# Substitutions in a minibinder against 2-C-methyl-D-erythritol 4-phosphate cytidylyltransferase

The target was 2-C-methyl-D-erythritol 4-phosphate cytidylyltransferase from Rubrobacter xylanophilus.

Target sequence: MSGAVALVLAGGSGTRMGRPKQFIELLGRPALYHTLRAFQEAREVERIYAVGEEERIRDLASGCGIDKLCGCARPGESRALSARNGLLLCGEEDGVICLIHDGSRCLVTPQLIGRVVRAVEEGADGAIPAVPVPDTIKVADGERVLKTLDRSSLRAAQTPQAFRLGLLRRVFSAPEEVLREATDDASLVERAGGEVRLVPGERTNIKLTSPEDLVLAEAILAARERRGSRL

Starting binder sequence: SRDNREYARRAREFLFEHRHTLDDDLAREIVEGFLAFMRGRGVDEARIRRLFERGEWEELRELMERDARR

Folding the sequences together gives this model.
Amino acid sequence: MSGAVALVLAGGSGTRMGRPKQFIELLGRPALYHTLRAFQEAREVERIYAVGEEERIRDLASGCGIDKLCGCARPGESRALSARNGLLLCGEEDGVICLIHDGSRCLVTPQLIGRVVRAVEEGADGAIPAVPVPDTIKVADGERVLKTLDRSSLRAAQTPQAFRLGLLRRVFSAPEEVLREATDDASLVERAGGEVRLVPGERTNIKLTSPEDLVLAEAILAARERRGSRL
Amino acid sequence: SRDNREYARRAREFLFEHRHTLDDDLAREIVEGFLAFMRGRGVDEARIRRLFERGEWEELRELMERDARR
Repeated sequence: MSGAVALVLAGGSGTRMGRPKQFIELLGRPALYHTLRAFQEAREVERIYAVGEEERIRDLASGCGIDKLCGCARPGESRALSARNGLLLCGEEDGVICLIHDGSRCLVTPQLIGRVVRAVEEGADGAIPAVPVPDTIKVADGERVLKTLDRSSLRAAQTPQAFRLGLLRRVFSAPEEVLREATDDASLVERAGGEVRLVPGERTNIKLTSPEDLVLAEAILAARERRGSRL
Repeated sequence: SRDNREYARRAREFLFEHRHTLDDDLAREIVEGFLAFMRGRGVDEARIRRLFERGEWEELRELMERDARR
């Protein structure tokens, strides 16, 4: 069993209270710290690479037990181009599993990370966590409803998304126009004919997109701390 | 500490502001977060959980507001 590597994308453009979302503090630590800690604690992960502002990322990791962090690449003009920059930094063999994760999903758990890694180890070309879609989804044209989708066949994709490095290297060699259109990493693998498997995601594995998400994230982190301290 | 009181207040206010739209599992996590922030302050945790699960929102609000002032 080889150790997986994690690629944490932390170059997001969203701001909150004068800061990028991944650096807003939750219970006294930047959101990105909580993300990195989850990967630090995941036994399947051997190394962490980040994409973002190197000095800030190293500063938040320093002295905080995030010793798997071994490199930081600069962001690209899009999520996929940022991921490509991070992949170029990864020196591991093609057979090593790489997880790509949105740094603003700071409530990811080591258990979810492990679940995604194991699916690839068991033979999937790639694996992503997903949750059922609770709301009815309408296809729209402006303000007009075109149709209602069968939500029982829909899943909301999350990160981390896991693939072998060799597959990612091939897929991210696509022209930049193709990369810029991708909304997640799995879609590029699907485009190349790879089979991506779904694993159960976690409702709490939200992406921080609004001020309300911060209150929710702090409550979840506090609840986890209390449950953990009972052990 | 004072930070924990502030976090508890924010959690309570968020819960009641969004109670009509919030996913039940996420609302439960907010209640558990509130209880974690109020640890050691004599809060009746079982009663708070029970009121939440029964949907007794007005009594829950009154109880959580009273406890937050302690």

All structures and binding effects described here were inferred by computation, and none was observed in an experiment.

## Gly33 to Tyr and Leu35 to Glu

In the binder's second helix, Gly33 grazed target Ala219, Ala222 and Ala223, and Leu35 brushed target Arg226. Substituting both was predicted to impair binding severely, so the starting design remained the baseline. No reliable bound structure emerged. Tyrosine may have been too bulky so near the target helix, though the glutamate could also have been responsible.

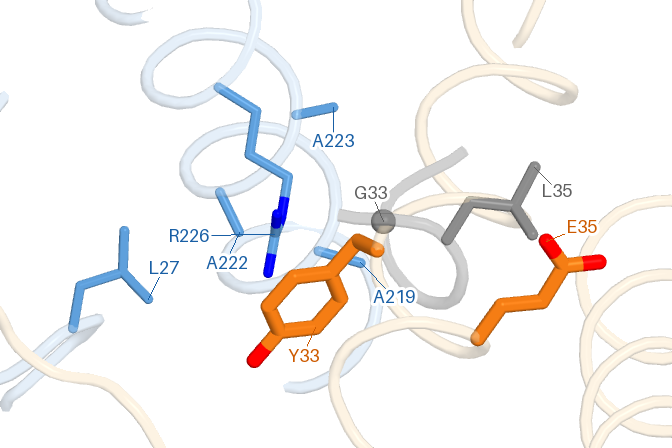
Gly33 to Tyr and Leu35 to Glu near target Ala219, Ala222, Ala223 and Arg226, with old side chains gray, new ones orange and target residues blue. The close-ups each come from a single predicted structure, whose polar contacts are dashed; the text goes by what most predictions agree on, which may be fewer bonds.

## Arg39 to Glu

Binder Arg39, in a loop, held its positive charge close to target Arg226. Reversing that charge was predicted to improve binding greatly. Glu39 lay against Arg226 and formed a salt bridge with it, probably turning repulsion into attraction. Elsewhere, binder Asp23 settled against target Arg203. This variant became the baseline.

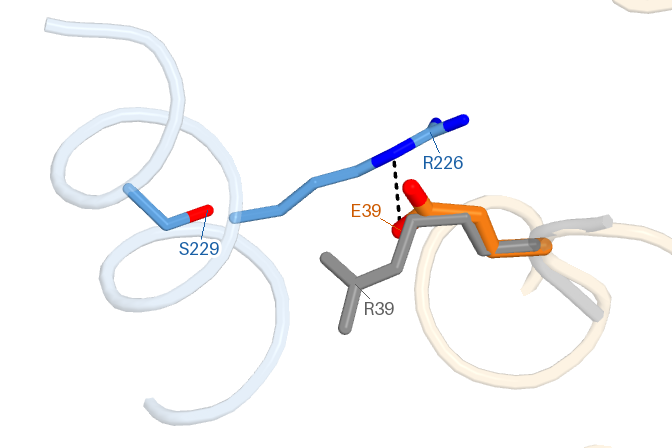
Arg39 to Glu beside target Arg226 and Ser229.

## His18 to Lys and Phe37 to Ile

Binder His18, in the first helix, just reached target Glu212, while Phe37, in the second, rested on target Leu27, Ala219 and Ala222. The pair of substitutions was expected to hurt badly and was dropped. The binder could not be placed with confidence. Isoleucine may have covered that nonpolar patch poorly, but its effect was not isolated.

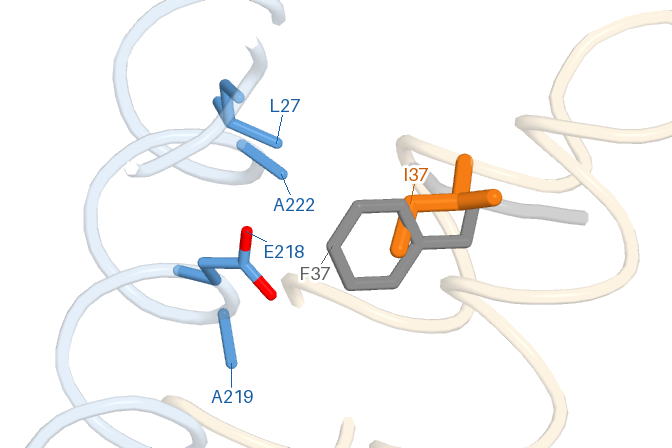
Phe37 to Ile with target Leu27, Glu218, Ala219 and Ala222.

## Phe14 to Asn, Ala36 to Val, Glu45 to Gln and Arg49 to Asp

Binder Phe14, in the first helix, covered target Glu212, Val215 and Leu216, and Ala36 met target Ala222 and Arg226. In the binder's third helix, Glu45 paired with Arg226, while Arg49 sat near target Arg226 and Arg230. These substitutions were predicted to impair binding sharply, and the baseline stood. With no dependable complex to inspect, lost aromatic packing, crowding by valine and a lost salt bridge all remained possible causes.

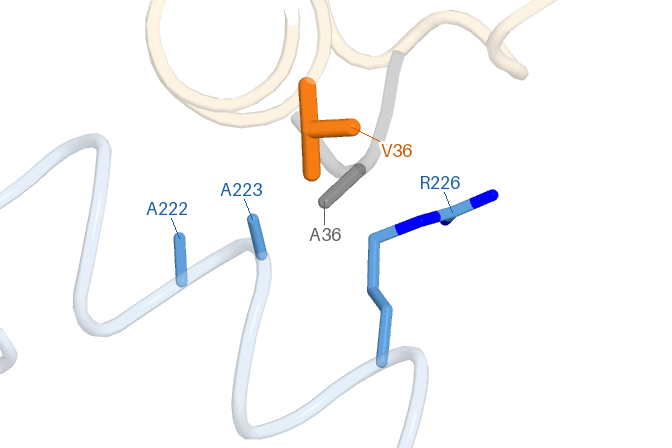
Ala36 to Val against target Ala222, Ala223 and Arg226.

## Arg10 to Phe, Phe37 to Leu, Glu45 to Arg and Arg49 to Trp

Binder Arg10 leaned on target Val215, Phe37 covered its nonpolar patch, and Glu45 and Arg49 both lay by target Arg226. Changing all four was expected to hurt greatly, and none was kept. The modelling gave no trustworthy arrangement. Arg45 plausibly repelled Arg226, although any of the substitutions could have contributed.

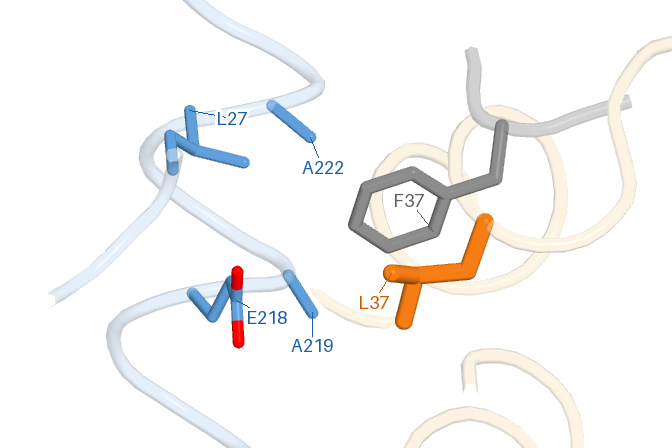
Phe37 to Leu among target Leu27, Glu218, Ala219 and Ala222.

## Phe14 to Tyr, Phe37 to Tyr, Glu39 to Arg and Glu62 to Arg

Binder Phe14 and Phe37 lay along the target helix, Glu39 paired with target Arg226, and Glu62, in the fourth helix, had no consistent partner. The combination was predicted to impair binding slightly, leaving the baseline unchanged.

Tyr14 kept the old contacts. Tyr37 lost target Leu27 but hydrogen-bonded to the backbone of target Glu218 and Ala219. Arg39 again faced Arg226 and hydrogen-bonded to target Ser229, while Arg62 stayed unengaged. Since restoring Arg39 undid a large gain, the other substitutions together probably compensated in part.

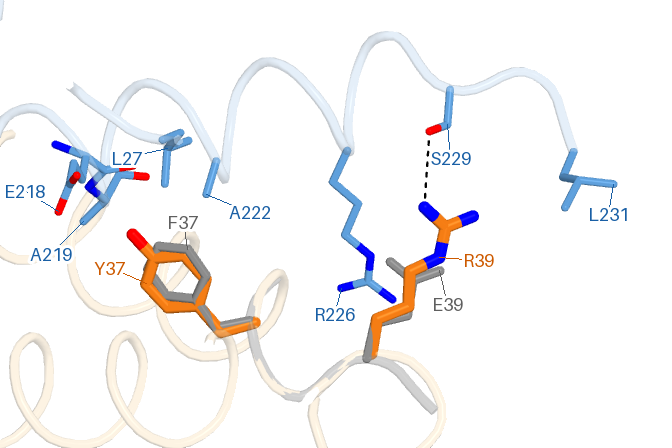
Phe37 to Tyr and Glu39 to Arg with target Leu27, Glu218, Ala219, Arg226 and Ser229.

## Tyr7 to Arg and Glu39 to Arg

Binder Tyr7, in the first helix, rested on target Leu27 and Glu218, and Glu39 bridged to target Arg226. Together, the substitutions were expected to hurt substantially and were discarded. Arg7 kept the packing and added a salt bridge to Glu218, but Arg39 put like charges together, the likeliest cause. Binder Arg10 also left target Val215, and binder Asp23 lost its salt bridge to target Arg203.

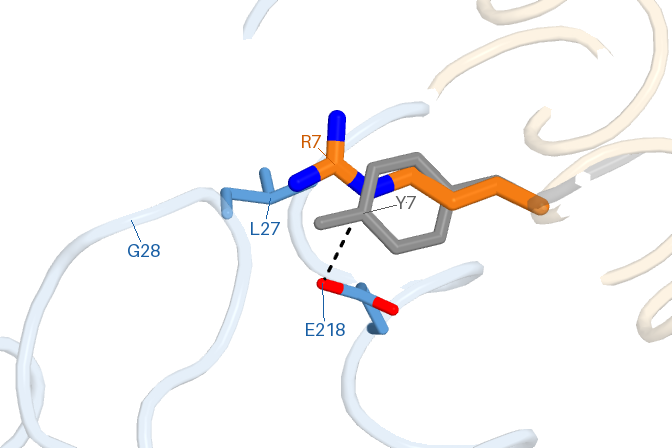
Tyr7 to Arg near target Leu27, Gly28 and Glu218.

## Phe37 to Met and Glu39 to Arg

Binder Phe37 spanned target Leu27, Ala219 and Ala222, with Glu39 engaging target Arg226. Replacing both was predicted to impair binding heavily, so the baseline held. Met37 reached the alanines but missed Leu27, and Arg39 pressed against Arg226 while hydrogen-bonding to target Ser229. Renewed repulsion could account for the loss, leaving methionine's share unclear.

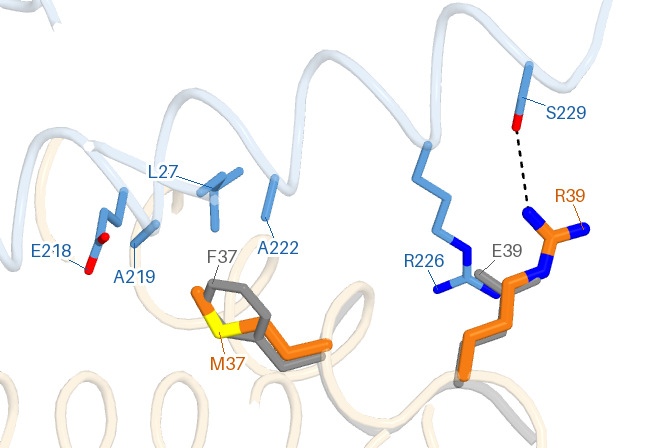
Phe37 to Met and Glu39 to Arg alongside target Leu27, Ala219, Ala222, Arg226 and Ser229.

## Tyr7 to Arg, Phe14 to Tyr, Leu35 to Ile and Glu45 to Ala

Binder Tyr7 touched target Leu27 and Glu218, and Phe14 covered the surface around target Val215. Binder Leu35 skimmed target Arg226, which Glu45 held in a salt bridge. This set was expected to hurt a little and was not adopted.

Arg7 formed a salt bridge with Glu218, while Tyr14 and Ile35 matched their predecessors' contacts. Ala45 no longer engaged the target, and binder Glu39 lost its packing against Arg226. A looser hold on that arginine may have outweighed any gain.

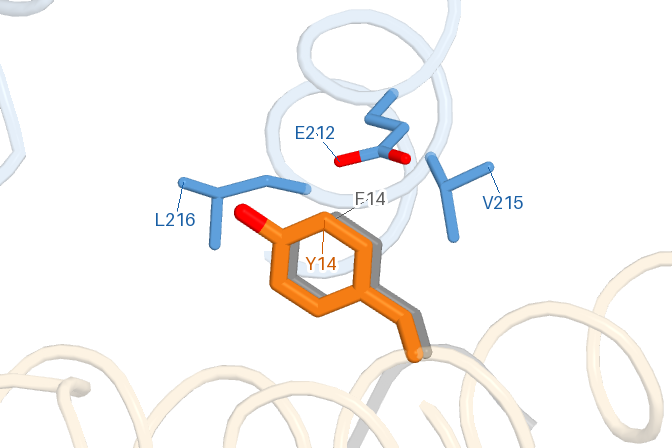
Phe14 to Tyr over target Glu212, Val215 and Leu216.

## Leu26 to Gln

Leu26, in the binder's second helix, nestled against target loop residues Arg203 and Thr204. This single substitution was predicted to impair binding severely, and leucine stayed. No credible docked structure resulted, suggesting that leucine supplied nonpolar packing that glutamine's amide could not replace.

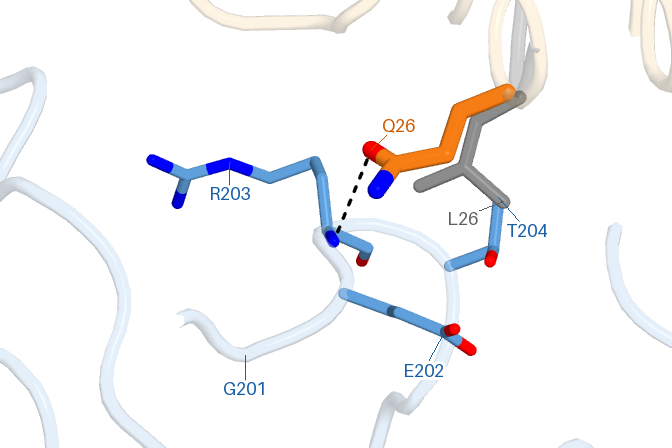
Leu26 to Gln near target Arg203 and Thr204, with the old binder superimposed on the new pose.

## Tyr7 to Arg and Phe14 to Tyr

Binder Tyr7 lay on target Leu27 and Glu218, and Phe14 on target Glu212, Val215 and Leu216. The two substitutions were predicted to improve binding, and both entered the baseline.

Arg7 retained Leu27 and formed a salt bridge with Glu218, while Tyr14 preserved the ring's contacts. The charge pairing was a plausible reason, but neither substitution was tested alone. The comparison also implied that Ile35, Ala45 or both had held back the earlier variant containing this pair.

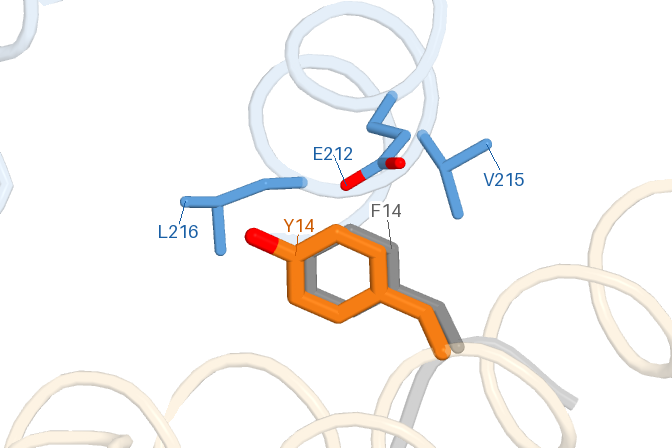
Phe14 to Tyr facing target Glu212, Val215 and Leu216.

## Asp3 to Arg, Asp23 to Gln, Asp25 to Val and Phe34 to Tyr

Of these binder residues, only Asp23, in a loop, steadily engaged the target, through packing and a salt bridge with Arg203. The group was expected to help slightly, and all four were carried forward.

Gln23 lay against Arg203 and hydrogen-bonded to it, and Val25 added packing there. Arg3 and Tyr34 made no lasting contact, while binder Arg7 gained packing against target Glu218. Fuller coverage of Arg203 may have helped, though no single substitution could be credited.

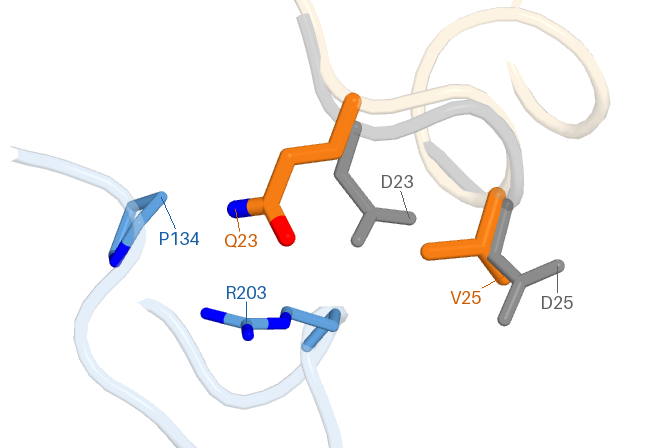
Asp23 to Gln and Asp25 to Val with target Pro134 and Arg203.

## Glu39 to Arg and Glu45 to Pro

Both binder glutamates formed salt bridges with target Arg226. Replacing them was predicted to impair binding, so they stayed. Arg39 brought positive charge next to Arg226, and Pro45 had no stable target contact. Lost charge pairing was the likely cause, and proline may also have disturbed the third helix.

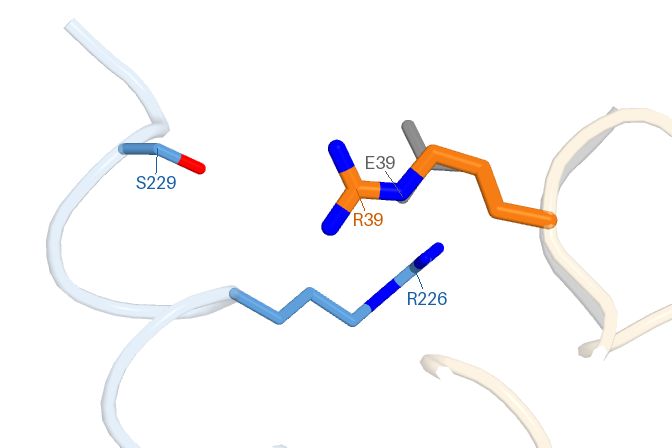
Glu39 to Arg next to target Arg226 and Ser229.

## Gln23 to Glu

Binder Gln23 touched and hydrogen-bonded to target Arg203. Glutamate was expected to leave binding about the same, and the baseline kept glutamine. Glu23 formed a salt bridge with Arg203 and also reached target Pro134. These contacts did not explain the lack of a gain.

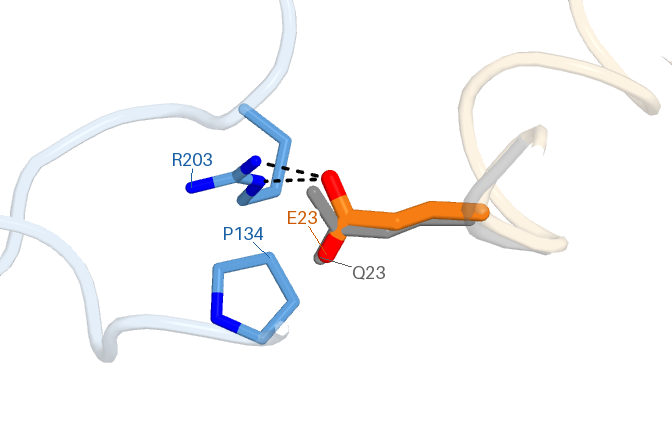
Gln23 to Glu beside target Pro134 and Arg203.

## Phe37 to Pro

Binder Phe37 now contacted target Leu27, Glu218, Ala219 and Ala222. Proline was expected to hurt and was not retained. Pro37 made no steady contact, and packing also disappeared between binder Arg10 and target Val215, and between binder Glu29 and target Ile220. Removing the ring probably uncovered the patch, and proline may have distorted the helix.

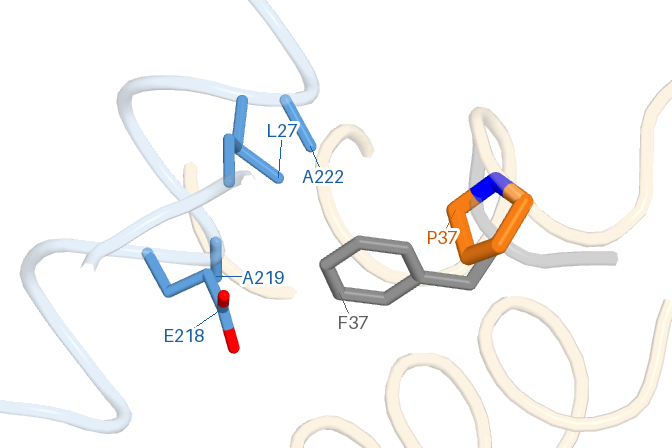
Phe37 to Pro opposite target Leu27, Glu218, Ala219 and Ala222.

## Arg7 to Asn, Leu35 to Asp, Phe37 to Gln and Glu39 to Asp

Binder Arg7 and Glu39 paired with target Glu218 and Arg226, respectively. Binder Leu35 lightly met Arg226, and Phe37 covered the nonpolar patch. The substitutions were predicted to impair binding drastically and were set aside. No bound position could be assigned reliably. Shorter polar side chains may have sacrificed both packing and salt bridges, but their effects could not be separated.

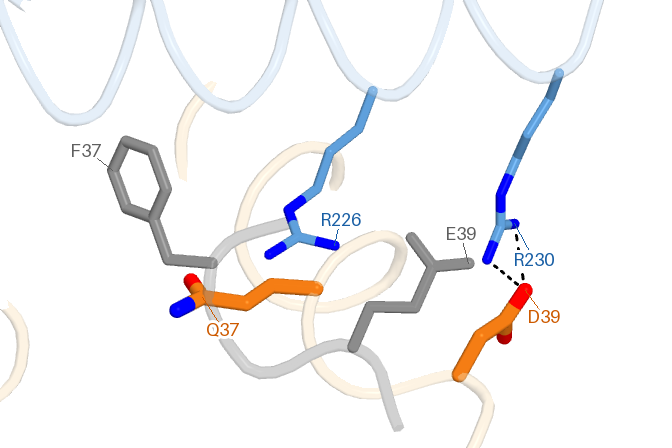
Phe37 to Gln and Glu39 to Asp near target Arg226 and Arg230, with the old binder overlaid on the new pose.

## What this target wants from a binder

The best design overall carried Arg3, Arg7, Tyr14, Gln23, Val25, Tyr34 and Glu39. It was predicted to bind far better than the start, with a confidently modelled interface.

Final binder sequence: SRRNRERARRAREYLFEHRHTLQDVLAREIVEGYLAFMEGRGVDEARIRRLFERGEWEELRELMERDARR

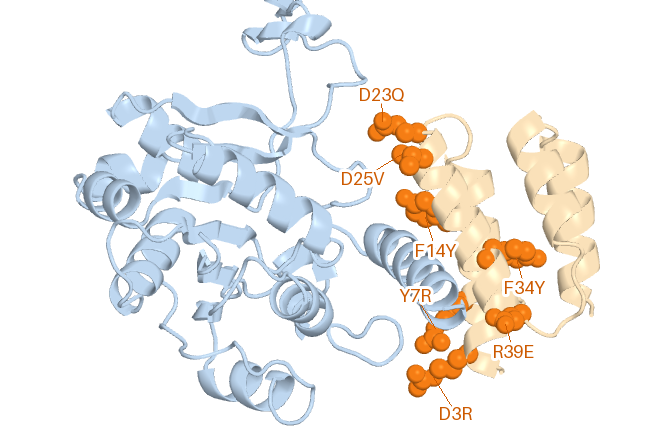
The whole final complex, with the target pale blue, the binder pale orange and side chains that differ from the start as orange spheres.

The predictions favored a binder that covered the target helix from Glu212 to Arg227 and complemented its charges. The clearest preference was for glutamate at binder position 39, facing target Arg226, probably supported by Glu45. Arginine at 7, opposite target Glu218, was favored together with tyrosine at 14, over target Val215 and Leu216.

For packing, the predictions favored an aromatic ring at binder position 37, against target Ala219 and Ala222, and leucine at 26, against target Arg203 and Thr204. Position 23 accepted glutamine or glutamate about equally.

They argued against arginine at 39, glutamine at 26 and proline at 37. Larger residues at 33 and 36, and loss of the ring at 14, also looked risky, though that evidence came only from combined substitutions.